# Side-chain substitutions in a minibinder against a PTS IIA subunit

The target was the lactose/cellobiose-specific IIA subunit of the PTS system from Lactobacillaceae.

Target sequence: MEGLEEICFEIISHSGQSKGLLMEAVTDSRAEHPDYSAIETMLKDARDELKVAQKAHLKVLSDFAQSGQGDAVNPLYIHAEDQMMSAEIFLDLLSELITTNKELQEIKQQL

Starting binder sequence: SEESLRKALDVIDNAVANYEKKPDPKFDGDLKVVHEFLDRARKGELTREEQEAYTEYFSEVFSGITLNSAAAIRFAFALDLILAFLFVLLNQ

The predicted pose of the binder on its target:
Amino acid sequence: MEGLEEICFEIISHSGQSKGLLMEAVTDSRAEHPDYSAIETMLKDARDELKVAQKAHLKVLSDFAQSGQGDAVNPLYIHAEDQMMSAEIFLDLLSELITTNKELQEIKQQL
Amino acid sequence: SEESLRKALDVIDNAVANYEKKPDPKFDGDLKVVHEFLDRARKGELTREEQEAYTEYFSEVFSGITLNSAAAIRFAFALDLILAFLFVLLNQ
């Protein structure tokens, strides 16, 4: 597949940017006075970054299916796929952690 | 290709710049090495032995990062891109 290395870098890049935004959102959700509007914006931006990586990944899968190259092992592609999966897990898990932090803040305010 | 490598270095530069917006001092020494590496890589001055040495160094730094802050995630992400770049160079 022509340009596979560039697409793999694109997948890695957008996956990493998503993870950075997600961790920043978690950190902000633990602040003394969280700004949940800003946190929600970071979550949306993280989802958008992940979607770009996922779209690039789908293009690779489509090109493999058409070319018959999908049987070849490529360590860079395997790494890119692992980073995208890591970002997908971060999104799901850290979104739940942020919800938990919000509920904890509400309980703390009742004390 | 030379154009592909330059584009990859631009992606890495952007990742490093993003980390530098909110850095953690514990990575300052390693960040210096990152900048030295990028300058030499962009000038085309890396020998194969240097590429291997940087791979070993950045792999060790990367493996030692606890992913417990946005700064740590962003620095690890920049190192991950560098290691991917070095992998491409070493397989040319």

All structures and outcomes described here were computed, and none was measured by experiment.

## 1. Asp80 to Ser

The first candidate changed Asp80, in the binder's fourth helix, to Ser. The aspartate hydrogen-bonded to the target's His79 and lay against both that residue and Gln83.

There was reason to expect weaker binding than with the starting design, which remained the current lead. The candidate could not be placed reliably on the target. Serine is shorter and uncharged, and probably could not replace the carboxylate as a partner for the histidine.

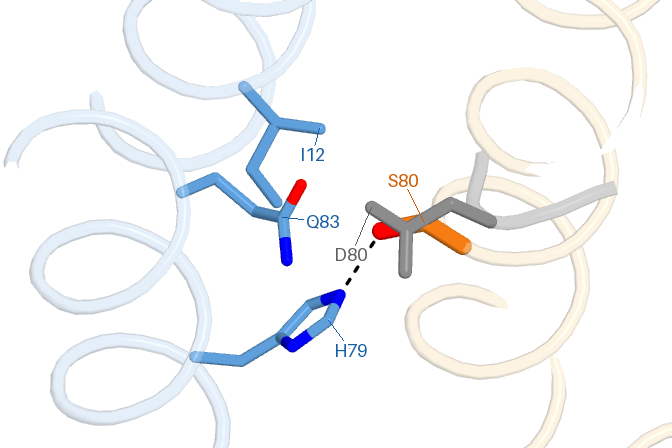
Asp80 to Ser beside the target's Ile12, His79 and Gln83, with the old side chain in gray, the new one in orange and target residues in blue. Throughout, dashed lines are the polar contacts of just the one model drawn; the text goes by what most predictions agree on, which may be fewer bonds.

## 2. Ser69 to Glu

Ser69, in a binder loop, only grazed the target's Met23 and was changed to Glu.

The substitution was likely a wash for predicted binding and was not kept. Glutamate made the same glancing contact, suggesting that its charge lay too far out to matter.

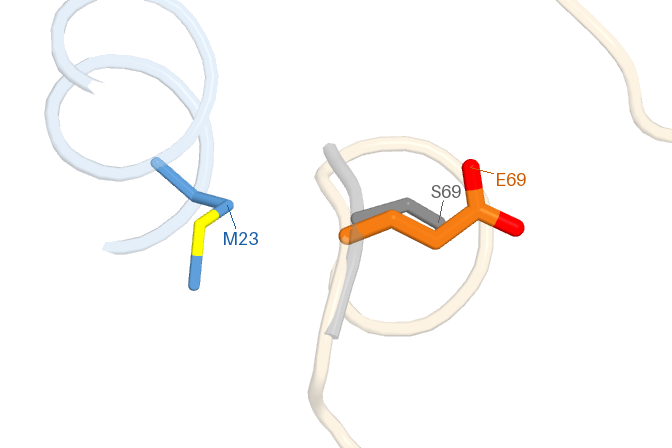
Ser69 to Glu near the target's Met23.

## 3. Ser4 to Ile

In the binder's first helix, Ser4, which rested against the target's Glu6, became Ile.

One would have expected this variant to bind about as tightly as the current lead, which stayed in place. Isoleucine no longer rested on Glu6 and only brushed the target's Glu5. These acidic neighbors presumably offered little to a hydrophobic side chain.

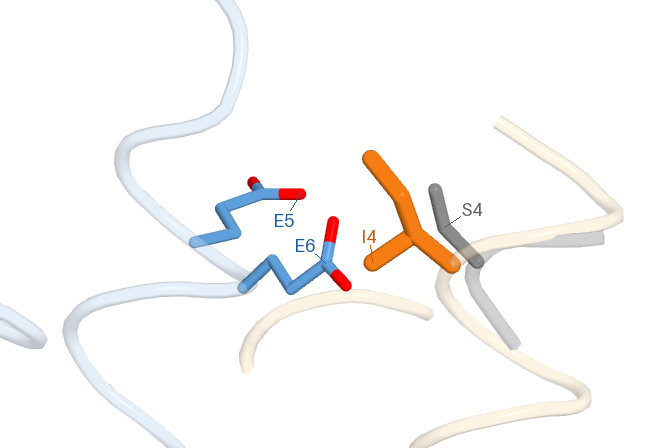
Ser4 to Ile with the target's Glu5 and Glu6.

## 4. Val88 to His

Val88, late in the binder's fourth helix, lay against the target's Glu5 and Phe9. It was replaced by His.

The bottom line was poorer predicted binding, and valine was retained. No dependable arrangement of the complex emerged. A larger, polar imidazole may have fitted badly where a compact hydrocarbon had met the phenylalanine ring.

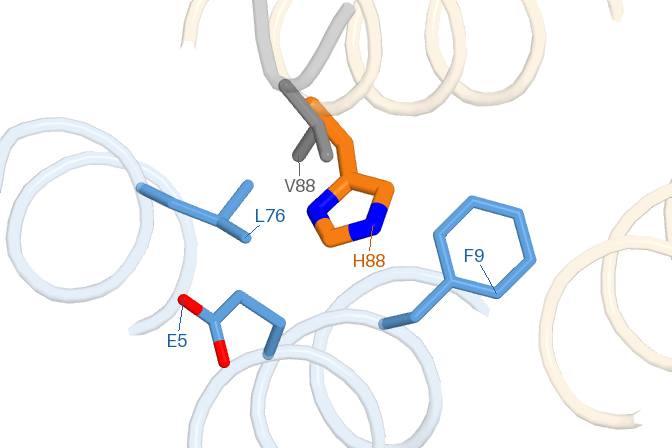
Val88 to His with the target's Glu5, Phe9 and Leu76.

## 5. Ala70 to Val

Ala70, near the start of the binder's fourth helix, touched the target's Met23. This candidate carried Val instead.

The prediction gave reason to expect weaker binding, so the substitution was dropped. The binder's position on the target became uncertain. Valine branches close to the backbone and favors helices less than alanine does, so either crowding or local strain could have been responsible.

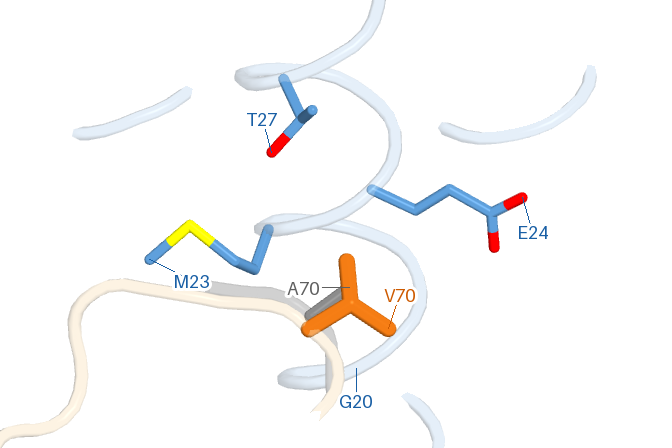
Ala70 to Val with the target's Gly20, Met23, Glu24 and Thr27.

## 6. Ala84 to Tyr

Ala84, in the binder's fourth helix, set its methyl group against the target's Phe9. It was changed to Tyr.

This was likely a setback for predicted binding, and the current lead stood. The model found no convincing way to seat the candidate. The phenolic ring probably needed more room than was available between the two proteins.

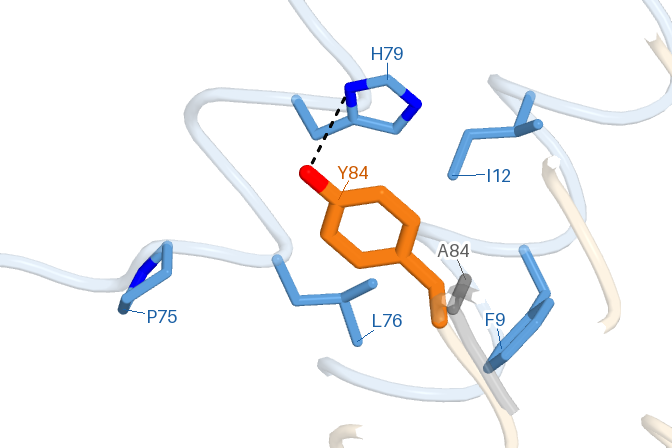
Ala84 to Tyr among the target's Phe9, Ile12, Pro75, Leu76 and His79.

## 7. Ser4 to Arg

The binder's Ser4, in contact with the target's Glu6, was next changed to Arg.

One would have expected much the same affinity as for the current lead, and serine stayed. Arginine lay along the target's Glu5 and formed a salt bridge with it. Exposed ion pairs often gain little because water already solvates both charges well. Together with the isoleucine result, this suggested a tolerant position at the rim.

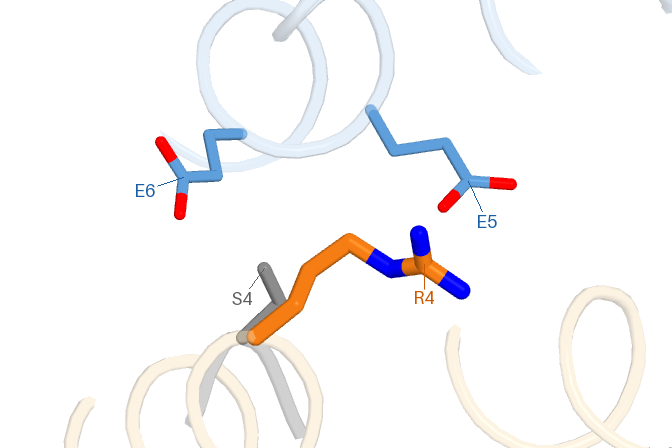
Ser4 to Arg with the target's Glu5 and Glu6.

## 8. Ala84 to Leu

This candidate put Leu in place of the binder's Ala84, which touched the target's Phe9.

The computed verdict was poorer binding, and leucine was not adopted. As with tyrosine, the bound arrangement was unreliable. Leucine is nonpolar and well suited to helices, so its reach seemed a likelier problem than its chemistry.

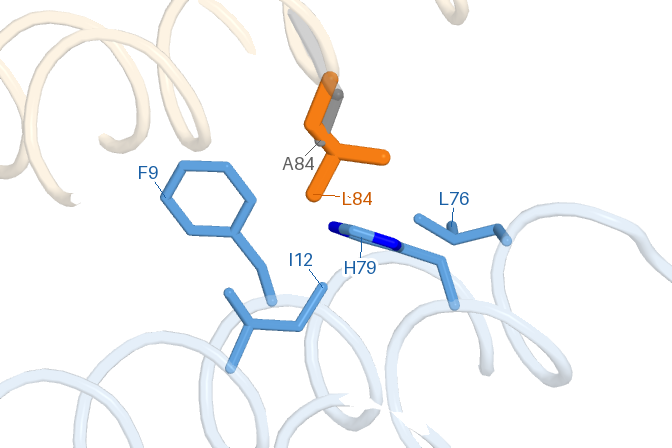
Ala84 to Leu among the target's Phe9, Ile12, Leu76 and His79.

## 9. Asn68 to His

Asn68, a binder loop residue in marginal contact with the target's Met23, became His.

There was reason to expect binding that was neither stronger nor weaker, and the current lead was unchanged. Histidine likewise only skimmed Met23. Like its neighbor at 69, this position appeared to lie outside the working interface.

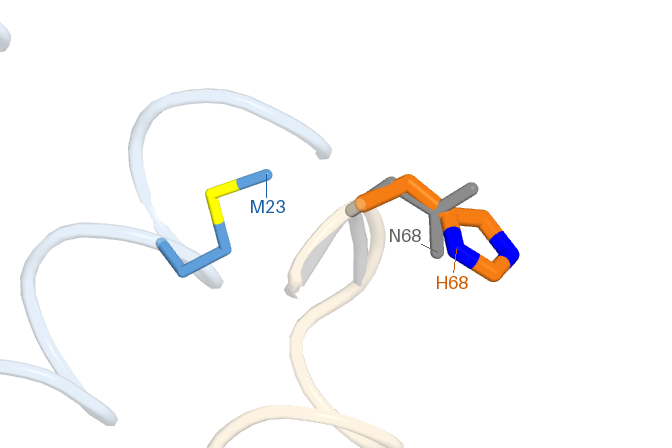
Asn68 to His near the target's Met23.

## 10. Leu81 to Arg

Leu81, in the binder's fourth helix, made a hydrophobic contact with the target's Ile12. It was replaced by Arg.

The substitution was likely a step backward in predicted binding and was discarded. The modelled complex was too uncertain for its contacts to be interpreted. Bringing a long, charged side chain against a nonpolar patch would plausibly have cost hydration without compensation.

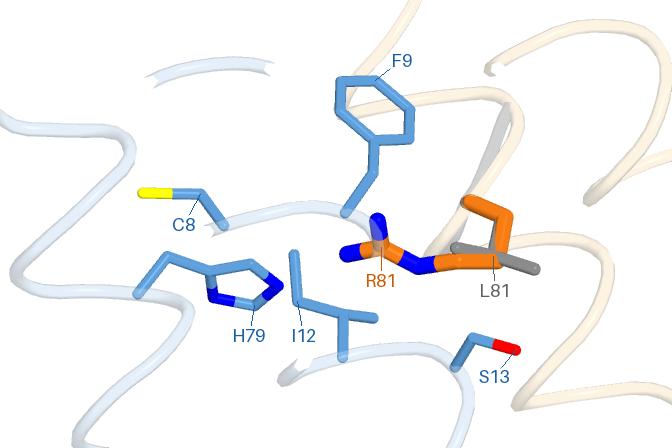
Leu81 to Arg, with the variant laid onto the earlier design's pose, near the target's Phe9, Ile12, Ser13 and His79.

## 11. Leu81 to Asn

The same binder leucine, seated on the target's Ile12, was then changed to Asn.

One would have expected this variant to bind more weakly than the current lead, so leucine remained. Again no trustworthy placement was found. Asparagine is neutral and much shorter than arginine, which pointed to the loss of hydrophobic packing as the common cause.

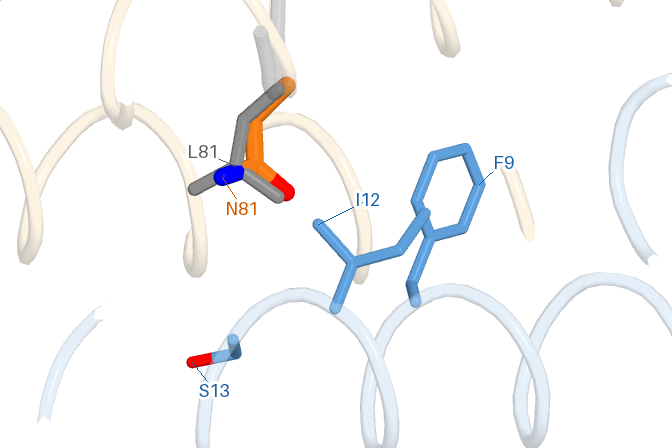
Leu81 to Asn with the target's Phe9, Ile12 and Ser13.

## 12. Ala84 to Val

The binder's Ala84, against the target's Phe9, was changed to Val.

On balance, predicted binding was essentially unaffected, and alanine was kept. Valine touched both Phe9 and the target's Leu76. Elsewhere, the binder's Val11 and Ile12 gained contact with Phe9, while its Phe85 lost Phe9 and its Phe87 lost Leu76. The site apparently accepted a short branched group by redistributing its packing, but not the longer leucine or tyrosine.

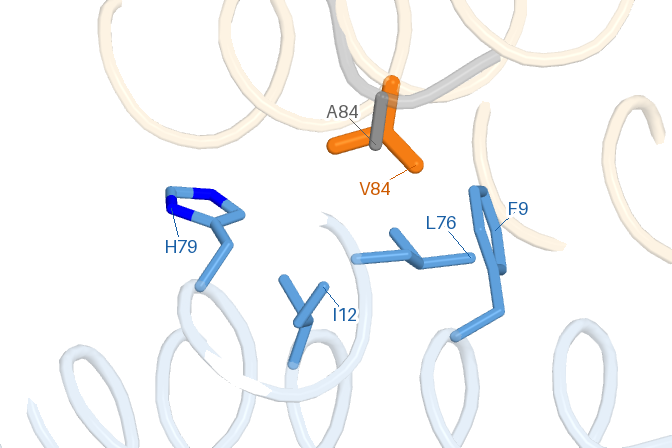
Ala84 to Val among the target's Phe9, Ile12, Leu76 and His79.

## 13. Phe77 to Glu

Phe77, midway along the binder's fourth helix, spread its ring over the target's Ile12, Ser13, Gly16 and Gln17. It was replaced by Glu.

There was reason to expect much stronger binding, and this candidate became the current lead. Of the ring's partners, glutamate kept only Gly16, and the binder's Phe87 also lost its contact with the target's Leu76.

The contacts alone did not explain the gain. One possibility was that the rigid ring had been too bulky for this partly polar stretch, and that a slimmer, polar side chain let the helices settle together more comfortably.

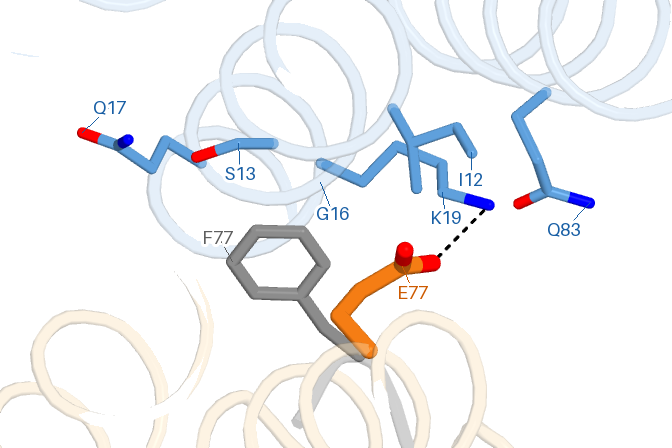
Phe77 to Glu with the target's Ile12, Ser13, Gly16, Gln17, Lys19 and Gln83.

## 14. Phe87 to Tyr

In the current lead, now carrying Glu77, the fourth-helix residue Phe87 rested on the target's Pro75. It was changed to Tyr.

This was likely an even trade for predicted binding and was not carried forward. Tyrosine held on to Pro75 and also reached the target's Leu76. The shared aromatic ring probably did most of the work, with the hydroxyl adding little.

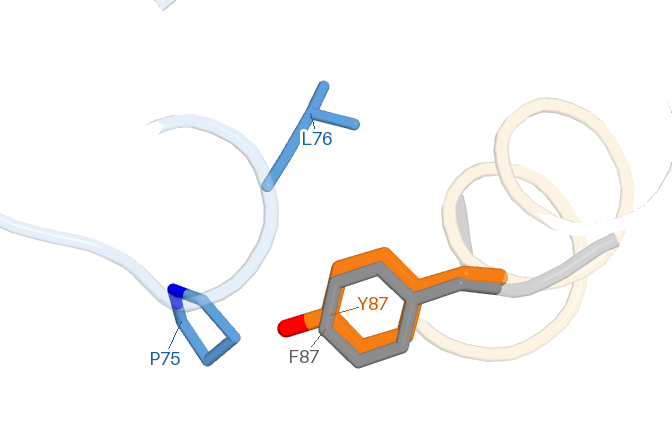
Phe87 to Tyr with the target's Pro75 and Leu76.

## 15. Ala8 to Lys

Ala8, in the binder's first helix, touched the target's Phe9 and was replaced by Lys.

One would have expected the variant to bind about as tightly as the current lead, which was retained. Lysine lay against the target's Phe9 and Glu5 and formed a salt bridge with the latter. The binder's Phe87 regained the target's Leu76, but its Lys7 lost a salt bridge to the target's Glu6. One ion pair may simply have replaced another.

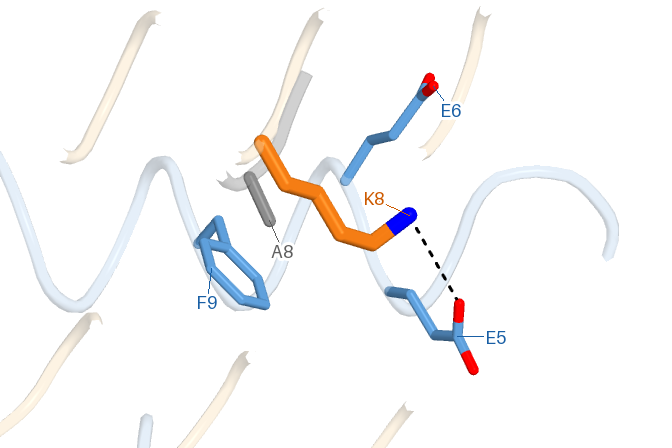
Ala8 to Lys with the target's Glu5, Glu6 and Phe9.

## 16. Ile73 to Tyr

Ile73, in the binder's fourth helix, nestled against the target's Lys19, Met23 and Phe90. It became Tyr.

The bottom line was weaker predicted binding, and isoleucine stayed. Tyrosine still met Met23 and Phe90 but lost Lys19. A long, flat ring probably matched this surface less closely than a compact aliphatic branch.

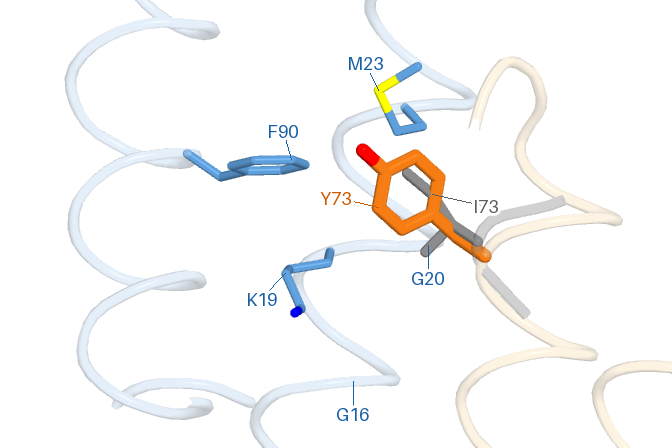
Ile73 to Tyr among the target's Gly16, Lys19, Gly20, Met23 and Phe90.

## 17. Arg74 to Lys

Arg74, in the binder's fourth helix, lay over the target's Gly20 and formed a salt bridge with its Glu24. It was changed to Lys.

There was reason to expect much weaker binding, and the substitution was rejected. Yet lysine preserved both interactions, and the binder's Val88 gained contact with the target's Phe9, so the contacts did not account for the loss. Arginine's flat guanidinium group can grip a carboxylate with paired hydrogen bonds and cover more surface, which may have mattered here.

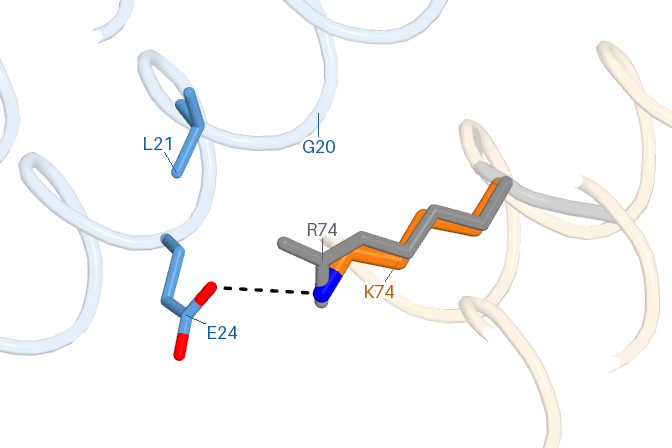
Arg74 to Lys with the target's Gly20, Leu21 and Glu24.

## 18. Glu77 to Asn

The binder's Glu77, which rested on the target's Gly16, was changed to Asn.

This was likely a large improvement in predicted binding, and the candidate became the current lead. Asparagine kept the Gly16 contact and hydrogen-bonded to the backbone of the target's Ile12. The binder's Ile73 also reached the target's Gly20, and its Phe87 regained Leu76.

Glycine leaves the target's backbone accessible, and an amide can donate a hydrogen bond to a backbone carbonyl where a carboxylate cannot. The progression from Phe through Glu to Asn suggested that a short, polar side chain fitted best.

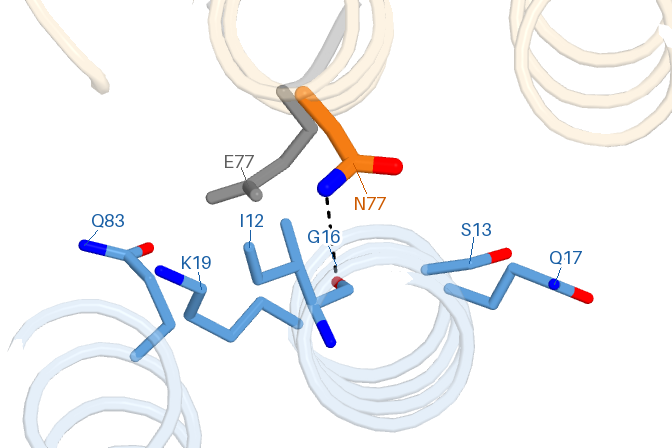
Glu77 to Asn with the target's Ile12, Ser13, Gly16, Gln17, Lys19 and Gln83.

## The final design

The best design overall differed from the start only by Phe77 to Asn, reached by way of Glu. It was predicted to bind far better than the starting design, and its interface was modelled with confidence.

Final binder sequence: SEESLRKALDVIDNAVANYEKKPDPKFDGDLKVVHEFLDRARKGELTREEQEAYTEYFSEVFSGITLNSAAAIRFANALDLILAFLFVLLNQ

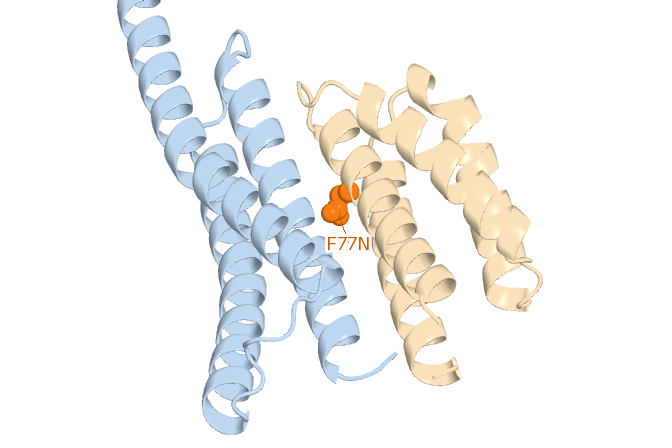
The whole final complex, with the target in pale blue, the binder in pale orange and the changed side chain, Asn77, as orange spheres.

## What the target wanted from a binder

The predictions favored an interface carried by the binder's fourth helix, with particular polar groups at three positions. Asn77 reached the target's backbone at Ile12 and lay over Gly16, where a bulky aromatic ring was much less suitable. Arg74 paired with the target's Glu24, and lysine was no replacement despite its charge. Asp80 hydrogen-bonded to the target's His79 and was preferred to serine.

Around these, the predictions favored closely fitted nonpolar side chains. Ile73 suited the patch around the target's Met23 and Phe90, and Leu81 the one around its Phe9 and Ile12. Binder position 84 took alanine or valine, while alanine was preferred at 70 and valine at 88. Either Phe or Tyr served at 87, against the target's Pro75 and Leu76.

The changes to avoid were added bulk at binder positions 70, 73 and 88, anything larger than valine at 84, and polar groups at 81. Positions 4, 8, 68 and 69 tolerated the substitutions tried, but even new salt bridges to the target's Glu5 brought no predicted benefit. Fit at the center of the interface appeared to matter more than extra contacts at its rim.